Shaping a Minibinder Against a Clostridiaceae Nucleotidyltransferase

A helical leucine stood out at the binding site of the target, a putative nucleotidyltransferase from Clostridiaceae. The starting design, a 78-residue minibinder, rested valines against it and hydrogen-bonded to its backbone. Nothing here was measured: every structure and outcome was a computed prediction.

Target sequence: MQDYVLNEIKEIAIKYEVEKVVLFGSRARGDHSETSDYDIAIFEKDLSLISKTLLCSDIEEIHTLKKIDVVFVNKDLNDKVMENIKNEGVVIYEQARNQTD

Starting binder: SLSIDEYGQDMIDLLKEVDSGQEAQKPVNRIVKVVLEGKKSKREIMEWIRRNYSSKLKGEDARRFNAAASRMIDLIRN

Computed backbone of the complex, before any changes:
């Protein structure tokens, strides 16, 4: 992965122990421009409201002028957005599935 | 009593009546960020909340939103 913004998002995902991060939208499809937003889906389990807020704050502090649009995957997510994530999403980070315990 | 997360979820649920689900999460995250930054008093934050979020809700829902926000702020800043 050679994208500075995506590398920074990966480091943030590790910090907050999210389960998976998926890039979707035009950058995942490859039909984007240099100015296109990053569309980022975060799969997490039991992240507190404070942790979600701090995660989003860290993402906002990435040194870029490009917009990073973050969604948390849950039951309220729009069906079209969820379909886009499933059909065109590129996994940029995923936890190792198991703890040793 | 309720936790920070439970008050936050109540606020999300009330906003879902005027916004979509993910759109309701973003305002609550923004409110929490303002609280965590520590730059505004609780009174200033509540006035900002009333102006920007509670004004979109009606009657009892606005009152419930304000009450949940006030309690959440107290828990975060305690």
């Amino acid at each position: 992965m050679q994208d500075y913004v995506l590398n920074e998002i990966k480091e943030i995902a590790i910090k907050y122990e999210v389960e998976k991060v998926v890039l979707f939208g035009s950058r995942a499809r490859g039909d984007h421009s240099e100015t296109s937003d990053y569309d980022i889906a975060i799969f997490e389990k039991d992240l507190s409201l404070i942790s979600k807020t701090l995660l989003c704050s860290d993402i906002e502090e990435i040194h870029t002028l490009k917009k990073i649009d973050v969604v948390f995957v849950n039951k309220d997510l729009n069906d079209k957005v969820m379909e886009n994530i499933k059909n065109e999403g590129v996994v940029i980070y995923e936890q190792a599935r198991n703890q040793t315990d | 009593s309720l936790s920070i997360d439970e008050y936050g979820q109540d606020m999300i649920d009330l906003l879902k009546e005027v916004d979509s689900g993910q759109e309701a999460q973003k305002p609550v995250n923004r409110i929490v960020k303002v609280v965590l930054e520590g730059k505004k008093s609780k009174r200033e934050i509540m006035e900002w909340i009333r102006r920007n979020y509670s004004s979109k809700l009606k009657g009892e829902d606005a009152r419930r939103f304000n009450a949940a926000a006030s309690r959440m702020i107290d828990l975060i800043r305690n």

That leucine was target L49, met by binder D5 from helix 1 and by V28 and V32 from helix 2. Elsewhere, binder K16 and K33 formed salt bridges with target D76 and E60, respectively. Each candidate was compared with the best design so far, called the parent sequence.

1. Against the parent sequence, the G8A and K16S candidate lost heavily on predicted affinity. Binder G8 had grazed target L49, and binder K16 had paired with target D76. The candidate could not be placed reliably, so crowding by the new methyl group and loss of the charge pair remained only possible causes.

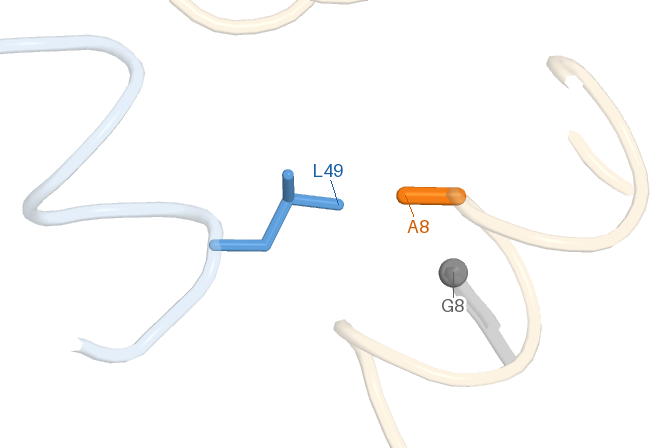
G8A is shown near target L49, with the old residue gray, the new one orange and the target blue. In every panel, a dashed line is a polar contact in that particular model; the text goes by what most predictions agree on, which may be fewer bonds.

2. The edits I4H and D5N were predicted to be strongly destabilizing for binding. Binder I4 had brushed target L49 and I50, while binder D5 had rested on target S48 and hydrogen-bonded to the L49 backbone. No dependable binding geometry emerged to show whether the lost hydrocarbon or the lost carboxylate mattered more.

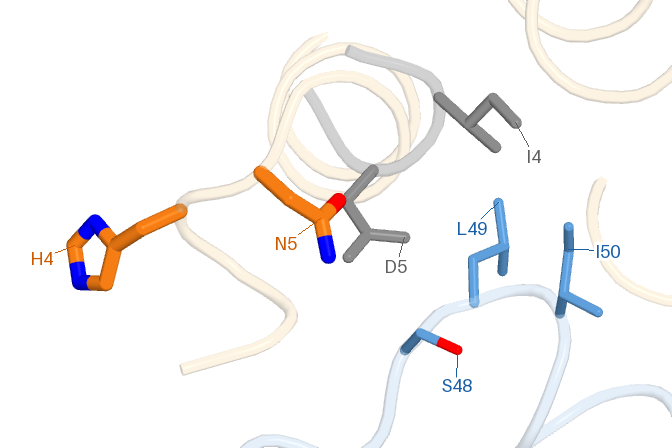
I4H and D5N are laid onto the parent's pose beside target S48, L49 and I50.

3. Introducing K16L and L36F sharply lowered predicted binding. Leucine could not replace the salt bridge to target D76, and phenylalanine added bulk where binder L36 had skimmed target I50, T53 and L54. Either might have hurt, but the modelled complex was too uncertain to tell.

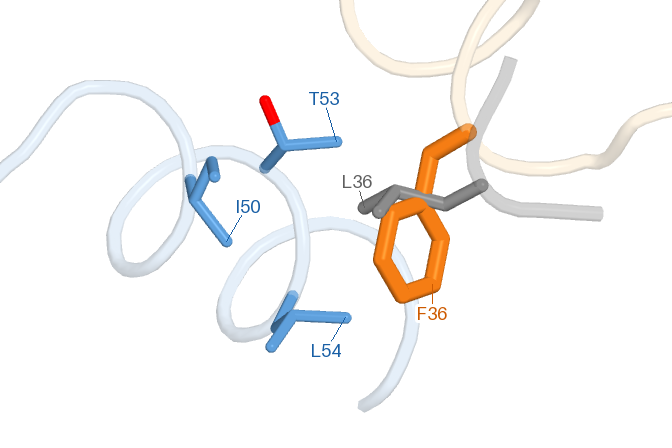
L36F is shown with target I50, T53 and L54.

4. The N29F and M72L candidate won on predicted affinity by a wide margin and became the parent sequence. Binder N29 had only grazed the target, whereas F29 settled against target L49, K52, C56 and F72. An aromatic ring plausibly suited this largely nonpolar patch, to which even lysine could offer a hydrocarbon stem. Binder position 72, in helix 4, stayed in faint contact with target L49, so the contacts pointed to F29, although the edits were not separated.

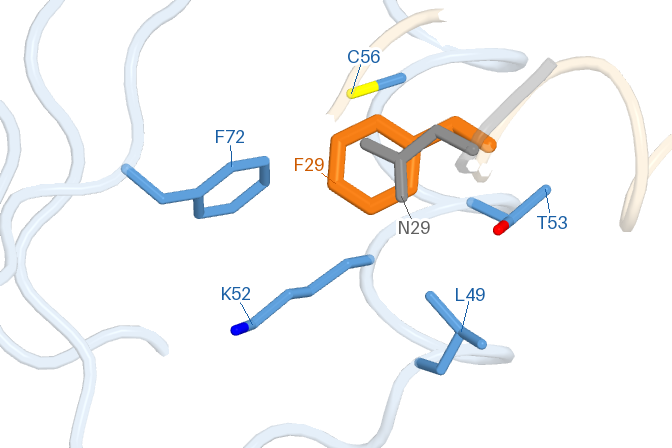
N29F is shown among target L49, K52, T53, C56 and F72.

5. For I4K and L36F, the computed verdict was strong destabilization of binding. Binder I4 had pressed against target I50, but lysine kept only glancing contact with target L49 and I50. Binder F36 met target I50 and L54 more fully than leucine had. That added contact was apparently either unhelpful or outweighed by placing a charge beside nonpolar residues.

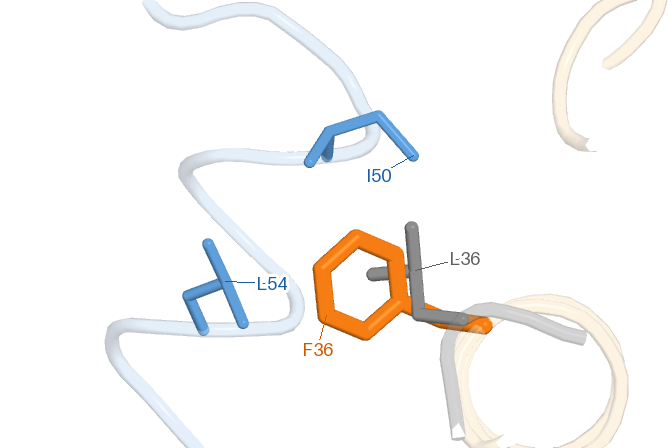
L36F appears beside target I50 and L54.

6. Introducing G8T and Q22S greatly reduced predicted binding and left no trustworthy placement. Threonine, like alanine earlier, might have crowded target L49, while serine might have been too short to replace binder Q22 against target N78.

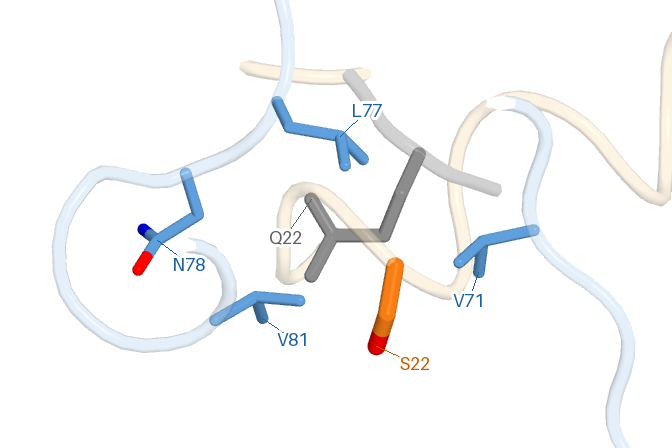
Q22S is shown with target V71, L77, N78 and V81.

7. Against the parent sequence, the F29A and K33Q candidate lost badly on predicted affinity. Alanine gave up the ring's contacts and merely brushed target T53. Binder Q33 lay against T53 and hydrogen-bonded to target S57 and E60, but the salt bridge to E60 was gone, as was that between binder K26 and target D69. Both the uncovered patch and the lost charge pairs probably contributed.

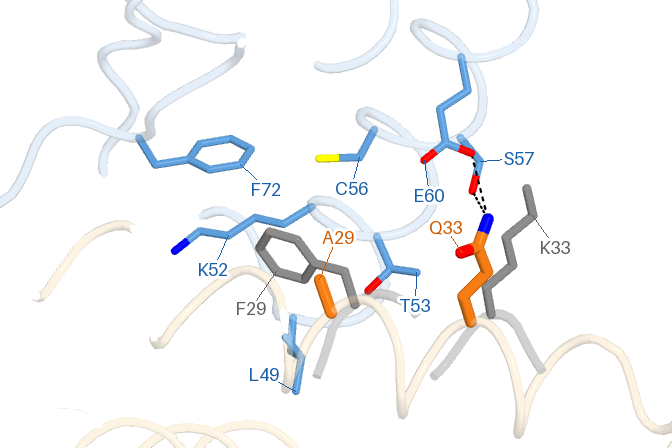
F29A and K33Q are shown with target L49, K52, T53, C56, S57, E60 and F72.

8. The pair D5L and L36G was computed to be severely destabilizing for binding, with no reliable arrangement of the complex. A leucine side chain could not hydrogen-bond to the backbone of target L49. Glycine offered nothing to target I50 and L54, and might also have loosened binder helix 2.

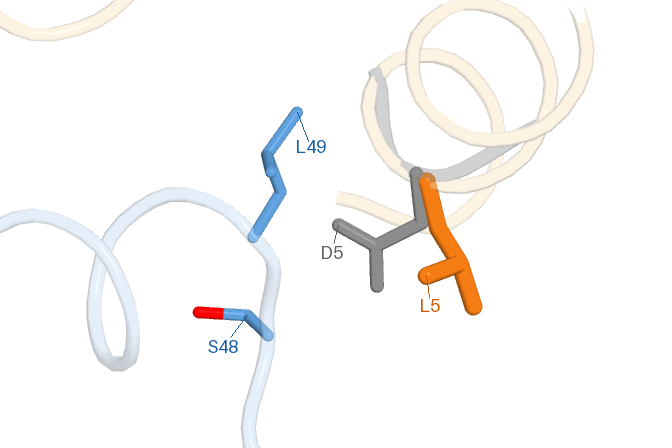
D5L is laid onto the parent's pose near target S48 and L49.

9. Introducing D5E and Q22R left predicted binding about the same, and neither edit was kept. Binder E5 preserved the hydrogen bond to target L49, suggesting that a longer carboxylate could serve. Binder R22 exchanged contact with target N78 for F24, V71 and V81, and formed salt bridges with target D39 and D69. Binder I4 gained contact with target L49, and binder Q9 hydrogen-bonded to target D76. However, binder D13 also approached D76, and that repulsion might have offset the gains.

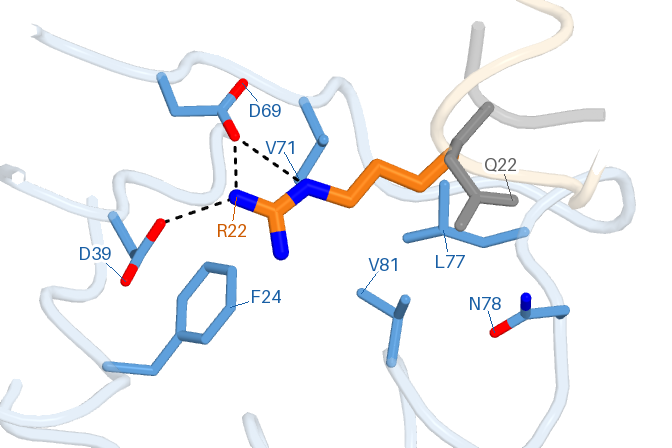
Q22R is shown among target F24, D39, D69, V71, L77, N78 and V81.

10. The I12V and Q25E candidate beat the parent sequence on predicted affinity, and both edits were carried forward. Binder position 12 made no lasting target contact before or after. Binder E25 still skimmed target F72 and N74 and now also target K52, perhaps adding charge attraction, while binder I4 settled onto target L49. These modest shifts did not clearly explain the gain.

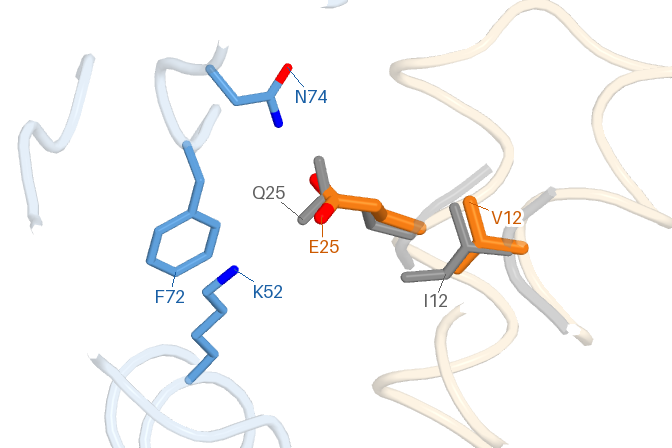
Q25E and I12V are shown with target K52, F72 and N74.

11. The computed verdict on E25M and K26G was destabilizing for binding. Neither new residue held a contact with the target. The salt bridge from binder K26 to target D69 vanished, and binder Q22 left target L77. Those losses, perhaps with glycine's flexibility, seemed to outweigh a new contact between binder F29 and target T53.

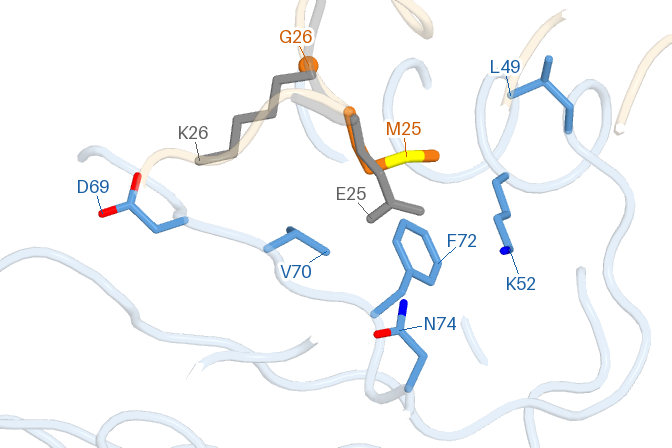
E25M and K26G appear with target L49, K52, D69, V70, F72 and N74.

12. Introducing I4V and F29Y left predicted binding essentially intact, so the parent sequence stood. Binder Y29 covered target L49, K52, C56 and F72 just as phenylalanine had, suggesting that either ring fitted. The shorter binder V4 only grazed target L49 and I50, while binder E25 gained a hydrogen bond to target N74.

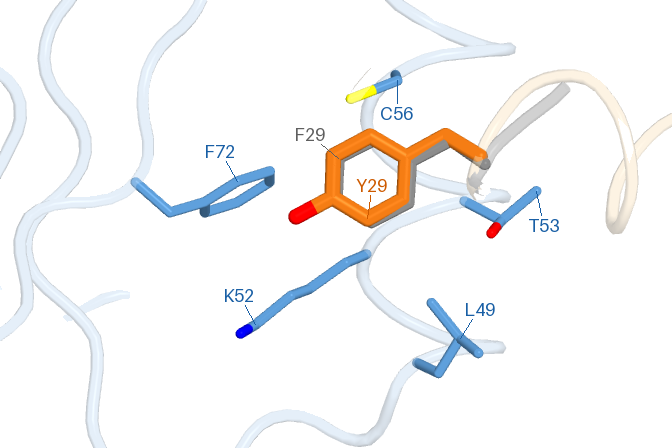
F29Y is shown among target L49, K52, T53, C56 and F72.

13. Against the parent sequence, the D19Y and V35I candidate won on predicted affinity and took its place. Neither binder position, 19 in a loop or 35 in helix 2, consistently touched the target before or after. Binder L72, however, now sat against target L49. The benefit might therefore have been indirect, through a small adjustment of the binder's fold.

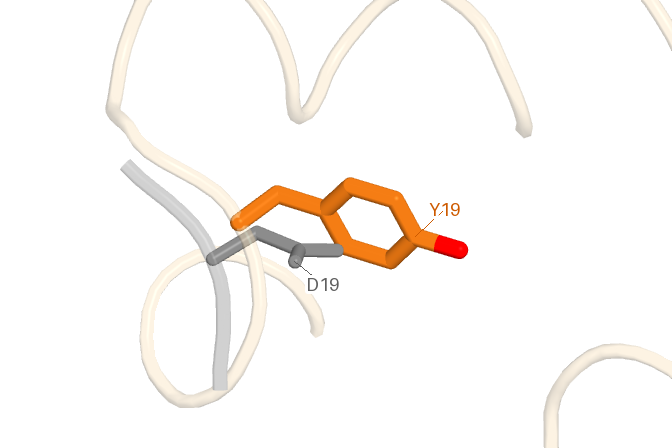
D19Y is shown with no target residue near enough to draw.

14. The edits E25K and L72E were predicted to destabilize binding greatly, and no credible complex was found. Binder K25 might have repelled target K52, and binder E72 put a charge where leucine had lain against the nonpolar target L49.

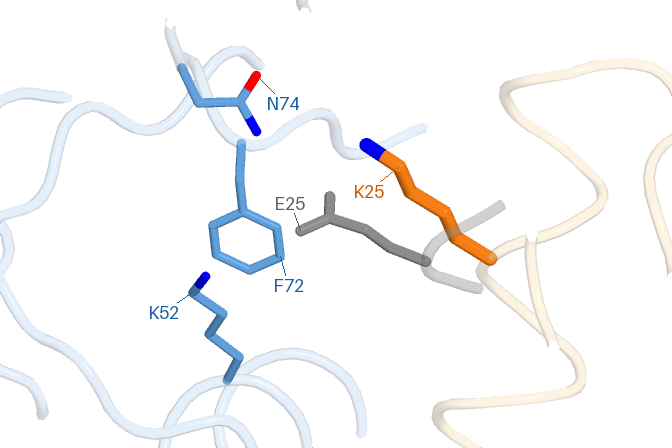
E25K is shown near target K52, F72 and N74.

15. Introducing F29M and L72F lowered predicted binding steeply. Binder M29 contacted target K52, T53 and C56 but no longer covered target L49 and F72. Binder F72 still met target L49, yet binder I4 lost that contact and binder K26 lost its bridge to target D69. New polar contacts from binder Q22 and E25, and relief of a like-charge approach, did not compensate. Flexible methionine seemed a poor substitute for the ring, though extra bulk at binder position 72 could also have hurt.

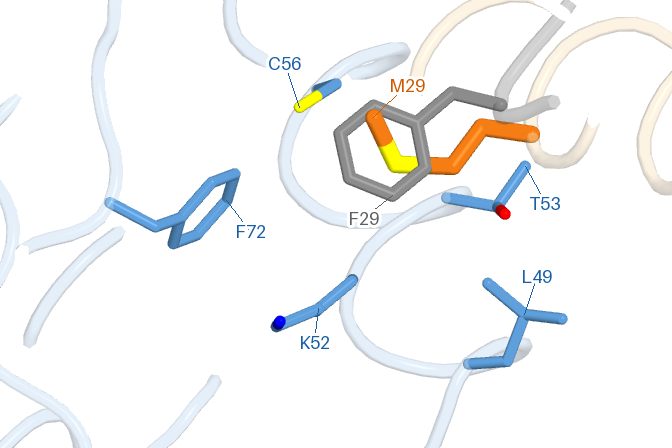
F29M appears among target L49, K52, T53, C56 and F72.

16. The Q22R and L72M candidate lost to the parent sequence on predicted affinity. Binder R22 kept contact with target V71 but gave up L77, this time forming a salt bridge with target D79. Binder M72 only brushed target L49, binder I4 slipped off it, and binder K16 lost its bridge to target D76. The new charge pair apparently did not repay these losses.

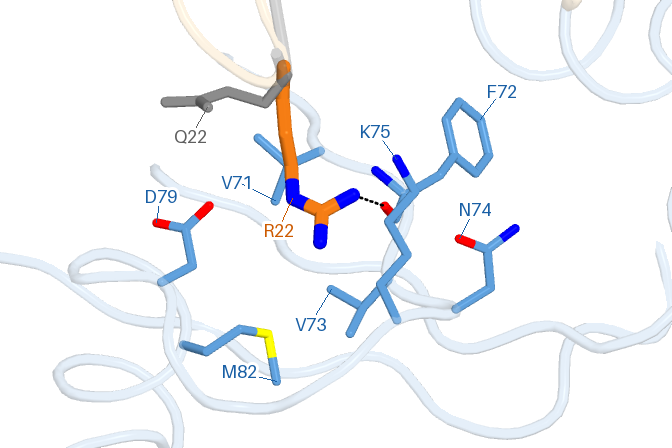
Q22R is shown with target V71, F72, V73, N74, K75, D79 and M82.

The best design was candidate 13, carrying I12V, D19Y, Q25E, N29F, V35I and M72L. It was predicted to bind far better than the start, with a confidently modelled interface.

Final binder: SLSIDEYGQDMVDLLKEVYSGQEAEKPVFRIVKVILEGKKSKREIMEWIRRNYSSKLKGEDARRFNAAASRLIDLIRN

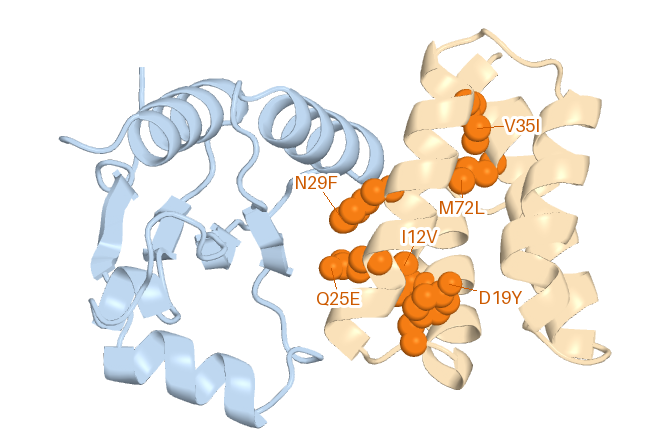
The final complex is shown with the target pale blue, the binder pale orange and side chains that differ from the start as orange spheres.

The predictions favored surrounding target L49 with nonpolar binder residues: I4, V28, V32, L72 and a phenylalanine or tyrosine at position 29 that also reached target K52, C56 and F72. They favored an acidic residue at binder position 5 for the L49 backbone, and binder lysines 16, 26 and 33 opposite target D76, D69 and E60. Binder Q22 against target V71 and L77, and binder L36 against target L54, rounded out the interface.

Because edits came in pairs, individual preferences remained inferences. On the binder, the predictions argued against enlarging G8, exchanging L36 for phenylalanine or glycine, placing charge at 4 or 72, reversing the charge at 25, and removing the bridging lysines or the ring at 29.